# Designing a minibinder against a strand edge and loop of TsaE

An exposed strand edge beside a loop poses a mixed chemical problem. A binder must replace the water around polar backbone groups while also accommodating the nonpolar and charged side chains among them. Such a site occurs on the target studied here, the tRNA threonylcarbamoyladenosine biosynthesis protein TsaE from a bacterium of the FCB group.

Target sequence: MTLSRHIPFDREVTSSPEQTQALGQQLAHELRPGDLVALQGDLGSGKTCLIQGLCAALGVTSRVNSPSFVLINEYSGCNEAGDQWLIRHFDLYRLSGCEELEDIGAREFFHDPQGLCLVEWADRVPELLPAQHWYIEMSHMDDPAQRSLQCRWVTHTHAETASR

Starting minibinder, 91 residues: MKLLDLLVLEMQKLAAKYPGISLEINVANASDSGRYKSLTYRLETPNGKINEQRIYFKYDLDAGTDDISEETFDYIYEVFKENLEIIAKRQ

Folding the sequences together gives this model.
Amino acid sequence: MTLSRHIPFDREVTSSPEQTQALGQQLAHELRPGDLVALQGDLGSGKTCLIQGLCAALGVTSRVNSPSFVLINEYSGCNEAGDQWLIRHFDLYRLSGCEELEDIGAREFFHDPQGLCLVEWADRVPELLPAQHWYIEMSHMDDPAQRSLQCRWVTHTHAETASR
Amino acid sequence: MKLLDLLVLEMQKLAAKYPGISLEINVANASDSGRYKSLTYRLETPNGKINEQRIYFKYDLDAGTDDISEETFDYIYEVFKENLEIIAKRQ
């Protein structure tokens, strides 16, 4: 029996940045080198907060900020088990087209078996994402302190993508 | 002076305020077109703690600009300043 991935949370509601960071920590325990985590949600939905919790669990000691005015931040981490992590953090909010990512070789980053990609606004370049990846959808709720989060492990084929 | 050159100078000036912390900076092309560059910096404390980060950013080649934006300058400088302060507290 081959299990693909354990889903650490689904349809979770958080009421504070600390709770959102805790979900990031839960997700970090399920990650493997070579994974890509695609995050989608409106501004202020907590994508960077989730990433901060995730990176902290992987032992990143650098300040984790969204690369809003750059394209990629790279971090290194070492978790408590001694595993080394190379993390590439993308923010595609200001991306004008996928050719910018291809120009910097993002396909190589997205398929690097030695790295982890965290991609904010990943739905801007669905054609560049690996067939298998984590997908996190985040949204505001009526209560301004609350966020809704959904975590999935997705698999796509060209035929399935085209029919949808 | 280009903003990218000023950025490197300002980072060096800031690190010099922290005796014992060494700084290496490398700026390289990050794309064949030259429209993206990377900046890598490495901070090392006297007790051997290392903080290294690489940032990829847009380099505007259009119409005689050949530089980074003010927003890119401010972002990279503030990220560097925060990380410098973090590693300085750990020595």
């Amino acid at each position: 029996m081959t299990l693909s991935r354990h889903i650490p949370f689904d349809r979770e509601v958080t009421s504070s940045p600390e709770q959102t960071q805790a979900l990031g920590q839960q997700l970090a325990h399920e990650l493997r080198p070579g994974d890509l985590v695609a995050l989608q949600g409106d501004l202020g939905s907590g994508k960077t907060c989730l990433i901060q919790g995730l990176c902290a669990a992987l032992g990143v000691t650098s300040r984790v900020n969204s690369p809003s005015f750059v394209l990629i931040n790279e971090y290194s981490g070492c978790n408590e088990a001694g595993d080394q992590w190379l993390i590439r953090h993308f923010d595609l909010y200001r991306l004008s087209g996928c050719e910018e990512l291809e120009d910097i070789g993002a396909r190589e980053f997205f398929h690097d078996p030695q790295g982890l990609c965290l991609v904010e606004w990943a739905d801007r370049v669905p054609e560049l994402l690996p067939a298998q990846h984590w997908y996190i959808e985040m949204s505001h709720m009526d209560d301004p302190a609350q966020r809704s989060l959904q975590c999935r492990w997705v698999t796509h084929t060209h035929a399935e993508t085209a029919s949808r | 002076m280009k903003l990218l050159d000023l950025l490197v100078l300002e980072m060096q000036k800031l690190a010099a305020k922290y005796p014992g912390i060494s700084l290496e900076i490398n700026v390289a092309n990050a794309s064949d077109s030259g429209r993206y560059k990377s900046l890598t910096y490495r901070l090392e404390t006297p007790n051997g703690k290392i903080n290294e980060q690489r940032i990829y950013f847009k380099y505007d080649l259009d119409a005689g600009t050949d530089d980074i934006s003010e927003e890119t300058f401010d972002y990279i400088y503030e990220v560097f300043k925060e990380n410098l302060e973090i590693i300085a507290k750990r020595q």

All structures here are computed models, so every effect on binding is a prediction rather than a measurement.

In the starting model, the binder's third strand pairs with the target strand from Leu71 to Glu74. The binder's second helix follows the target loop from Thr61 to Val70, while its second strand and a nearby loop face a target helix bearing Asp103 and Ile104. Each candidate introduces substitutions into the baseline, the best binder design at that point, and is compared with it.

## 1. Asn51 to Ile

The Asn51 to Ile candidate is predicted to be a better binder than the baseline. On the binder's third strand, Asn51 hydrogen-bonds to target Ser62, whereas Ile51 packs against it. Binder Gln53 also loses its packing against target Tyr75. A side chain branched at the beta carbon generally suits a strand, which may outweigh the lost hydrogen bond. Ile51 enters the baseline.

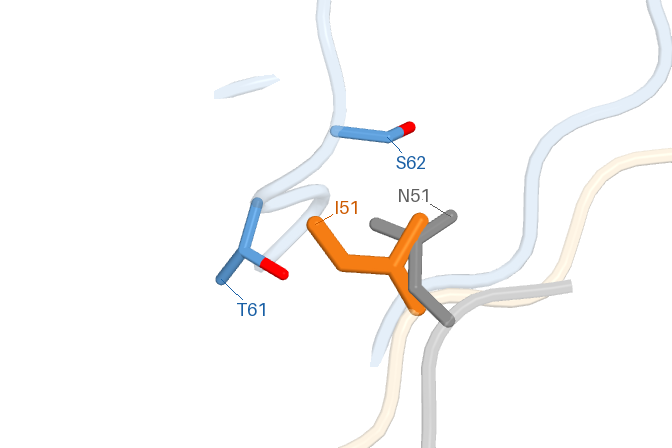
Asn51 to Ile beside target Thr61 and Ser62, with the old side chain in gray, the new one in orange and target residues in blue. Here and below, any dashes link polar atoms that lie close in one sampled model; the description keeps to bonds found in a majority of the models.

## 2. Phe57 to Val and Ile76 to Glu

If the binder takes on Phe57 to Val and Ile76 to Glu, its engagement with the target is expected to be severely impaired. Position 57 on the third strand and position 76 on the second helix both touch target Val70, before and after. Shrinking one neighbor and charging the other plausibly leaves this nonpolar residue in poorer surroundings, although the effects cannot be separated. New hydrogen bonds elsewhere, to target Glu100 and Asp103, do not compensate. The baseline stands.

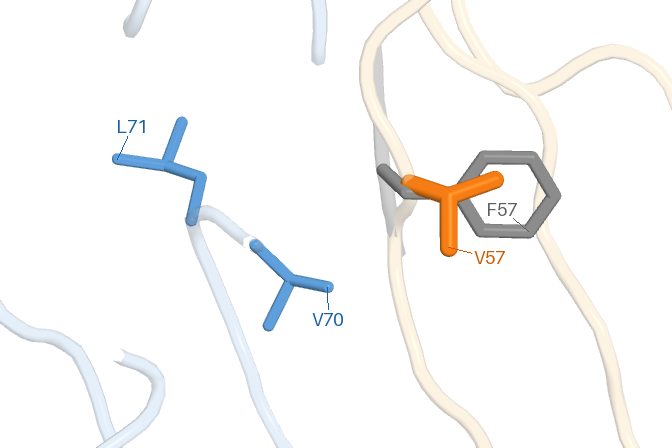
Phe57 to Val, shown with target Val70 and Leu71.

## 3. Ala30 to Ile and Glu52 to Asn

With Ala30 to Ile and Glu52 to Asn, predicted binding holds steady. In the binder loop, Ile30 rests against target Ile104, which alanine only grazes. On the third strand, Asn52 brushes target Glu74 and Ser76, where glutamate has no lasting contact. Binder Tyr56 and Tyr75 meanwhile lose their packing against target Ile104 and Phe69, respectively, so gains and losses may cancel. Neither substitution is kept.

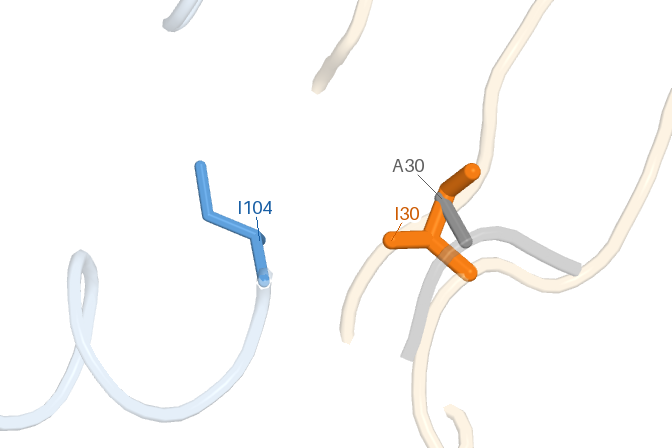
Ala30 to Ile, shown with target Ile104.

## 4. Ala30 to Glu and Ile76 to Lys

For modeled binding to the target, combining Ala30 to Glu with Ile76 to Lys is strongly detrimental. Glu30 skims target Asp103 and Ile104, bringing like charges close, while Lys76 largely gives up isoleucine's packing against target Val70. Both candidates with a charge at binder position 76 fare badly, which suggests a need for a nonpolar residue there, although neither tests that position alone. The baseline is unchanged.

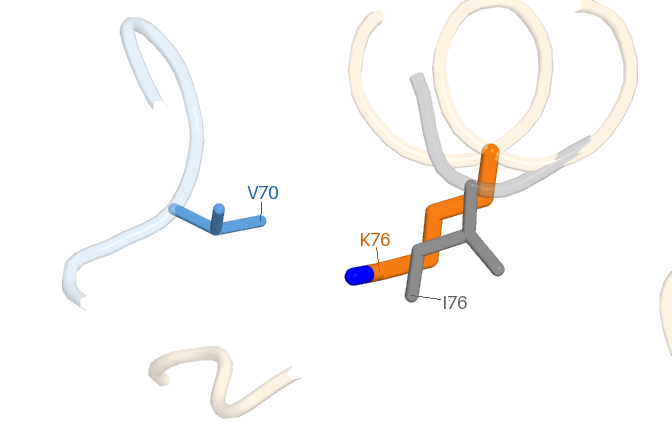
Ile76 to Lys, shown with target Val70.

## 5. Gln53 to Met and Glu71 to Met

The candidate carrying Gln53 to Met and Glu71 to Met looks, in the model, like a better binder than the baseline. On the third strand, Gln53 makes only glancing contact with the target strand, but Met53 lies against target Asn73 and Tyr75. On the second helix, position 71 touches target Phe69 as either residue. Methionine's flexible, nonpolar chain may cover these surfaces better, though neither substitution can take sole credit. Both are carried forward.

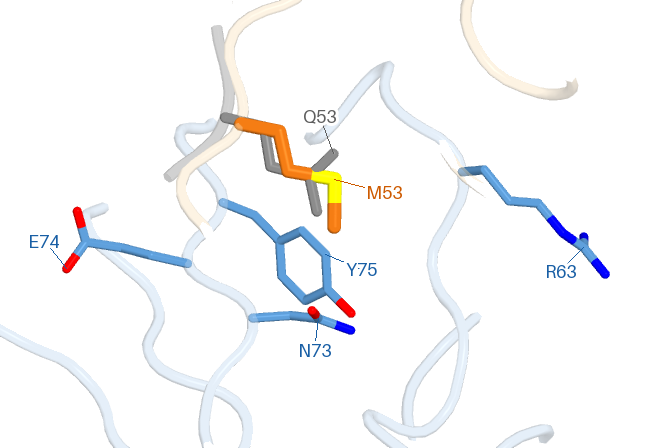
Gln53 to Met, shown with target Arg63, Asn73, Glu74 and Tyr75.

## 6. Tyr75 to Leu

If the binder takes on Tyr75 to Leu, its engagement is predicted to be impaired. From the second helix, binder Tyr75 covers target Ser66, Pro67, Ser68 and Val70, and hydrogen-bonds to target Asn73 and the Ser66 backbone. Leucine retains only the Val70 contact. Hydrogen bonds from binder Thr72 to the target Phe69 backbone and from binder Glu82 to target Asn65 also disappear. Leucine seems to lack the reach and polarity to hold this loop, and tyrosine stays.

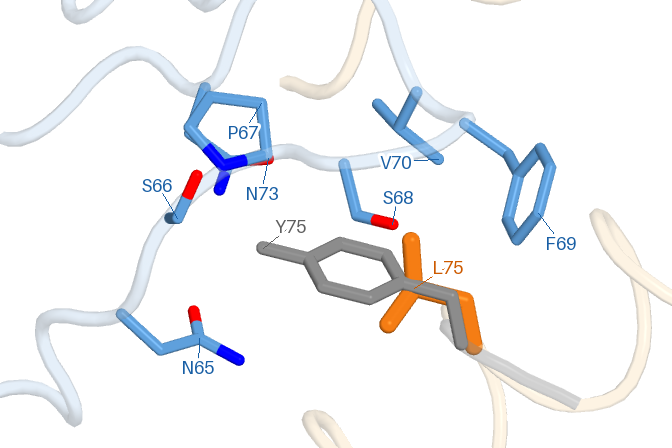
Binder Tyr75 to Leu, shown with target Asn65 through Val70 and Asn73.

## 7. Ala28 to Glu and Glu82 to Gln

With Ala28 to Glu and Glu82 to Gln, computed binding stays about level. Position 28, on the binder's first strand, has no persistent target contact as either residue. On the second helix, Gln82 gives up glutamate's salt bridge with target Arg63, but still packs against it and hydrogen-bonds to target Asn65. The salt bridge between binder Arg54 and target Glu74 is lost too, suggesting that these charge pairs are dispensable. Neither substitution is adopted.

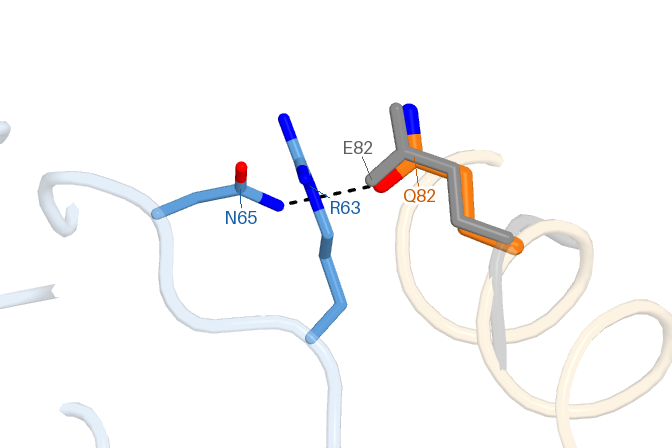
Glu82 to Gln, shown with target Arg63 and Asn65.

## 8. Ile55 to Val

For predicted binding, Ile55 to Val is neutral. Both residues pack against target Val70 from the binder's third strand. Valine is one carbon smaller but remains nonpolar and beta-branched, which appears sufficient here. The baseline keeps Ile55.

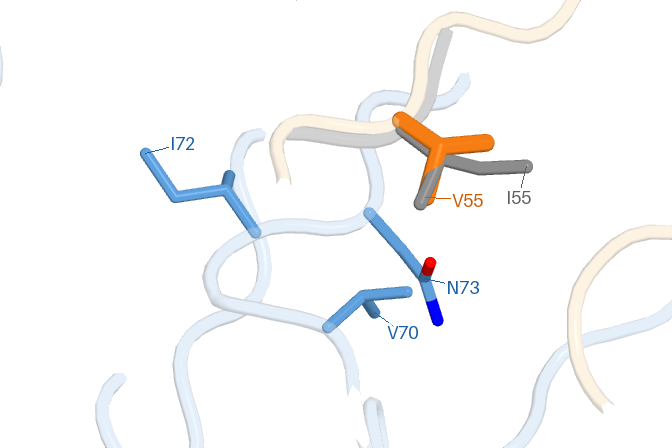
Ile55 to Val, shown with target Val70, Ile72 and Asn73.

## 9. Asn83 to Phe and Ile86 to Met

The candidate with Asn83 to Phe and Ile86 to Met is predicted to be a much worse binder than the baseline. On the second helix, Asn83 touches target Ser62 and hydrogen-bonds to the backbone of target Arg63. Phenylalanine touches both residues but cannot make that bond, while Met86 preserves isoleucine's contact with Arg63.

Binder Glu82 also loses its hydrogen bond to target Asn65, and binder Arg90 releases target Thr61. The helix may therefore sit less well along the loop, though either substitution could contribute. Both are discarded.

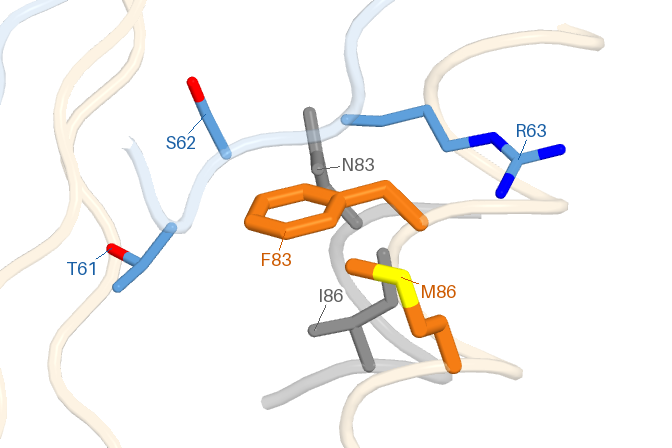
Asn83 to Phe and Ile86 to Met, shown with target Thr61, Ser62 and Arg63.

## 10. Met71 to Glu and Arg90 to Leu

If the binder takes on Met71 to Glu and Arg90 to Leu, its engagement is expected to be preserved. The restored Glu71 lies against target Phe69, as methionine does. At the end of the second helix, Leu90 loses arginine's packing and backbone hydrogen bond with target Thr61. Tolerance of the reversal hints that Met53 matters more in candidate 5, although the accompanying substitution prevents a clean test. The baseline retains Met71 and Arg90.

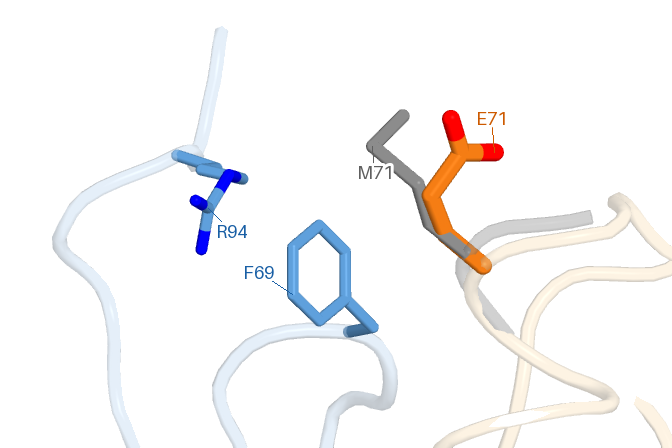
Met71 to Glu, shown with target Phe69 and Arg94.

## 11. Ile50 to Leu

With Ile50 to Leu, modeled binding is essentially unchanged. Ile50, on the binder's third strand, scarcely reaches target Thr61, whereas Leu50 forms a backbone hydrogen bond with it. The contacts do not explain why this added bond brings no benefit. Ile50 remains.

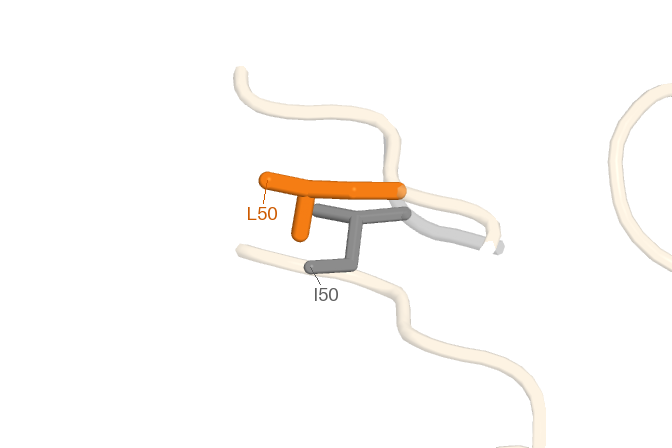
Ile50 to Leu, with no target residue near enough to be drawn.

## 12. Arg90 to Met

For binding to the target, Arg90 to Met is predicted to be neutral. Methionine maintains the packing against target Thr61 but loses the hydrogen bond to its backbone. Together with candidate 10, this suggests that the end of the binder helix contributes little, perhaps because water competes readily at the rim of the interface. The baseline keeps arginine.

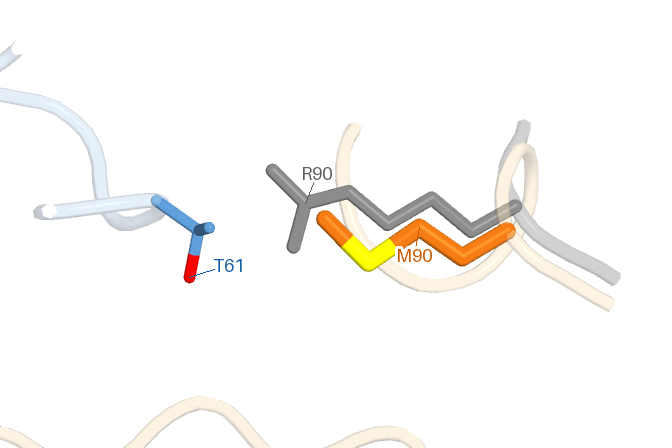
Arg90 to Met, shown with target Thr61.

## 13. Glu82 to Gln

The Glu82 to Gln candidate looks, by prediction, like neither a better nor a worse binder than the baseline. Made alone, the substitution again removes the salt bridge with target Arg63 while preserving the packing there and the hydrogen bond to target Asn65. Negative charge thus appears unnecessary when a similarly shaped polar side chain takes over. Glu82 is retained.

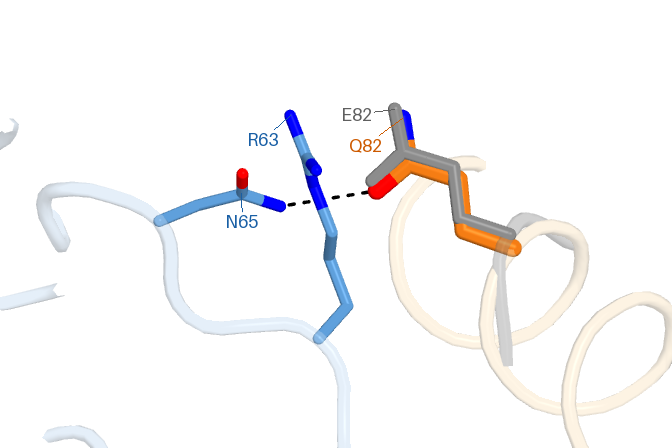
Glu82 to Gln beside target Arg63 and Asn65.

## 14. Asn83 to Leu

If the binder takes on Asn83 to Leu, its predicted engagement is severely impaired. Leucine is close to asparagine in size, yet it loses the packing against target Ser62 and the hydrogen bond to the target Arg63 backbone, leaving only a faint contact with Arg63. Binder Glu82 loses its packing against target Arg63 and its bond to Asn65, and binder Arg90 its bond to target Thr61.

Replacing Asn83 is therefore enough to cause a large predicted loss, as also seen in candidate 9. Its amide probably anchors the target loop and helps position neighboring contacts. Asn83 stays.

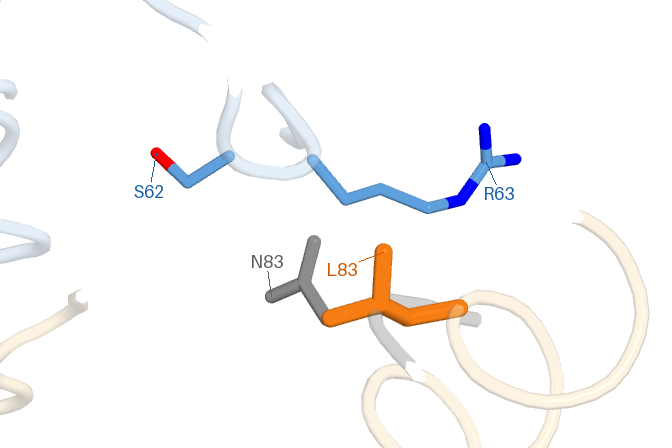
Asn83 to Leu, shown with target Ser62 and Arg63.

## 15. Ile51 to Thr

With Ile51 to Thr, binding is expected to hold steady. Threonine rests against target Ser62 as isoleucine does, although binder Arg90 loses its hydrogen bond to the target Thr61 backbone. Because threonine is polar but also beta-branched, the advantage over the original asparagine may owe more to shape or strand preference than to hydrophobicity. The baseline keeps Ile51.

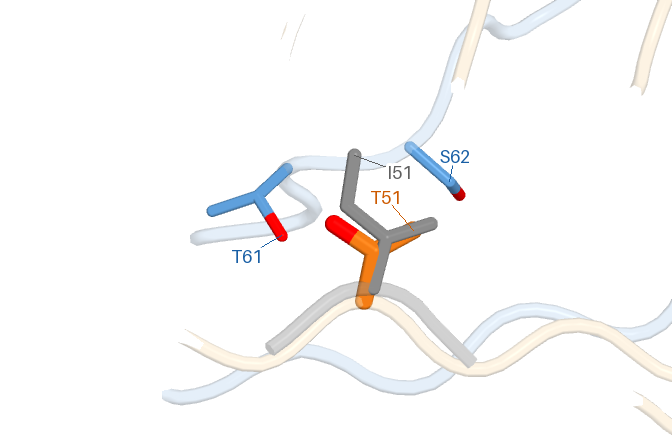
Ile51 to Thr, shown with target Thr61 and Ser62.

## 16. Ser33 to Lys

For computed binding, Ser33 to Lys is neutral. In the binder loop, serine's hydrogen bond to target Asp103 gives way to packing against that residue and a salt bridge with target Glu99. The new charge pair may simply offset the lost bond and the cost of restraining a long side chain. Ser33 remains.

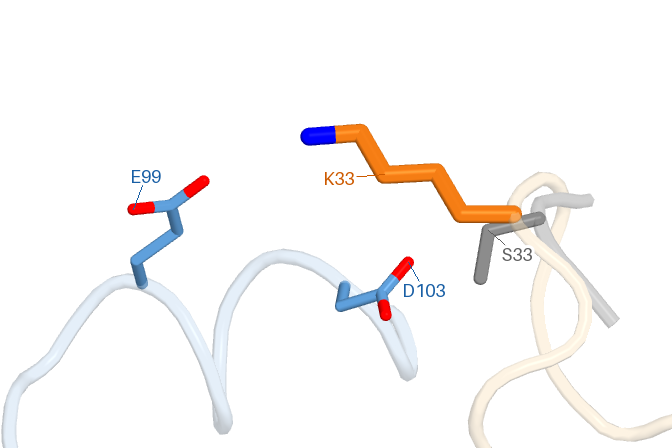
Ser33 to Lys, shown with target Glu99 and Asp103.

## 17. Tyr75 to Phe and Ile86 to Val

The candidate with Tyr75 to Phe and Ile86 to Val is predicted to be a worse binder than the baseline. Phe75 packs against target Ser66, Pro67, Val70 and Asn73, but lacks tyrosine's Ser68 contact and its hydrogen bonds to Asn73 and the Ser66 backbone. Val86 still touches target Arg63. Elsewhere, binder Met53 gains contact with target Ser62, while binder Glu82 loses its packing against target Arg63 and its bond to Asn65.

The missing hydroxyl is a plausible cause, consistent with candidate 6, but a contribution from Val86 cannot be excluded. Neither substitution is kept.

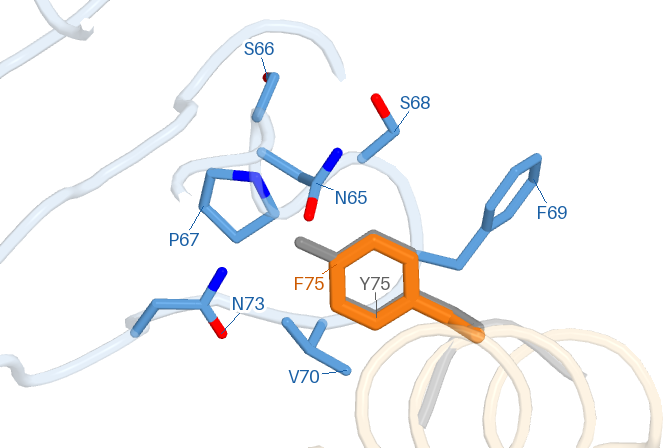
Binder Tyr75 to Phe, shown with target Asn65 through Val70 and Asn73.

## The final design and what the site favors

The best design overall is candidate 5, which carries Asn51 to Ile, Gln53 to Met and Glu71 to Met and is predicted to bind better than the starting design.

Final sequence: MKLLDLLVLEMQKLAAKYPGISLEINVANASDSGRYKSLTYRLETPNGKIIEMRIYFKYDLDAGTDDISEMTFDYIYEVFKENLEIIAKRQ

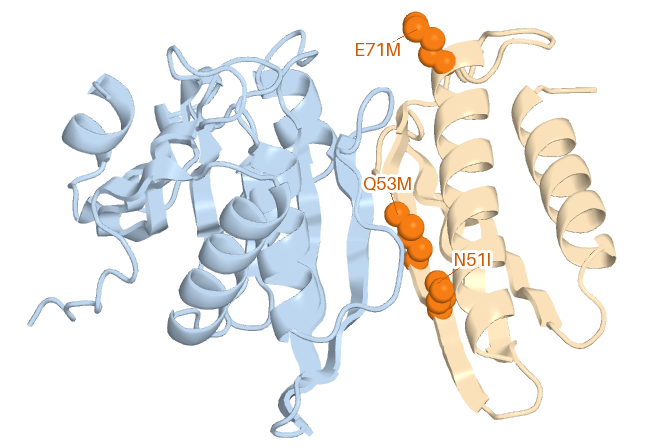
The final complex, with the target in pale blue, the binder in pale orange and the substituted binder side chains Ile51, Met53 and Met71 as orange spheres.

The predictions favor a binder that pairs with the target strand and holds the adjoining loop through hydrogen bonds. Binder Arg54 and Tyr56 supply the backbone pairing, and binder Tyr36 covers the target helix, although none of these is varied. Along the target loop, the clearest preferences are for asparagine at binder position 83, bonding to the Arg63 backbone, and tyrosine at binder position 75, offering both a ring and a hydroxyl. Nonpolar replacements at either position are best avoided.

Around target Val70, the models favor nonpolar side chains at binder positions 55, 57 and 76. Valine suffices at 55, but charge at 76 and a smaller residue at 57 warrant caution, on the evidence of paired substitutions. Position 51 suits a beta-branched residue, and methionine at 53 appears to suit the surface of target Asn73 and Tyr75. Binder positions 33, 50, 71, 82 and 90 tolerate the alternatives tried, and adding or removing a salt bridge or hydrogen bond among them makes little predicted difference.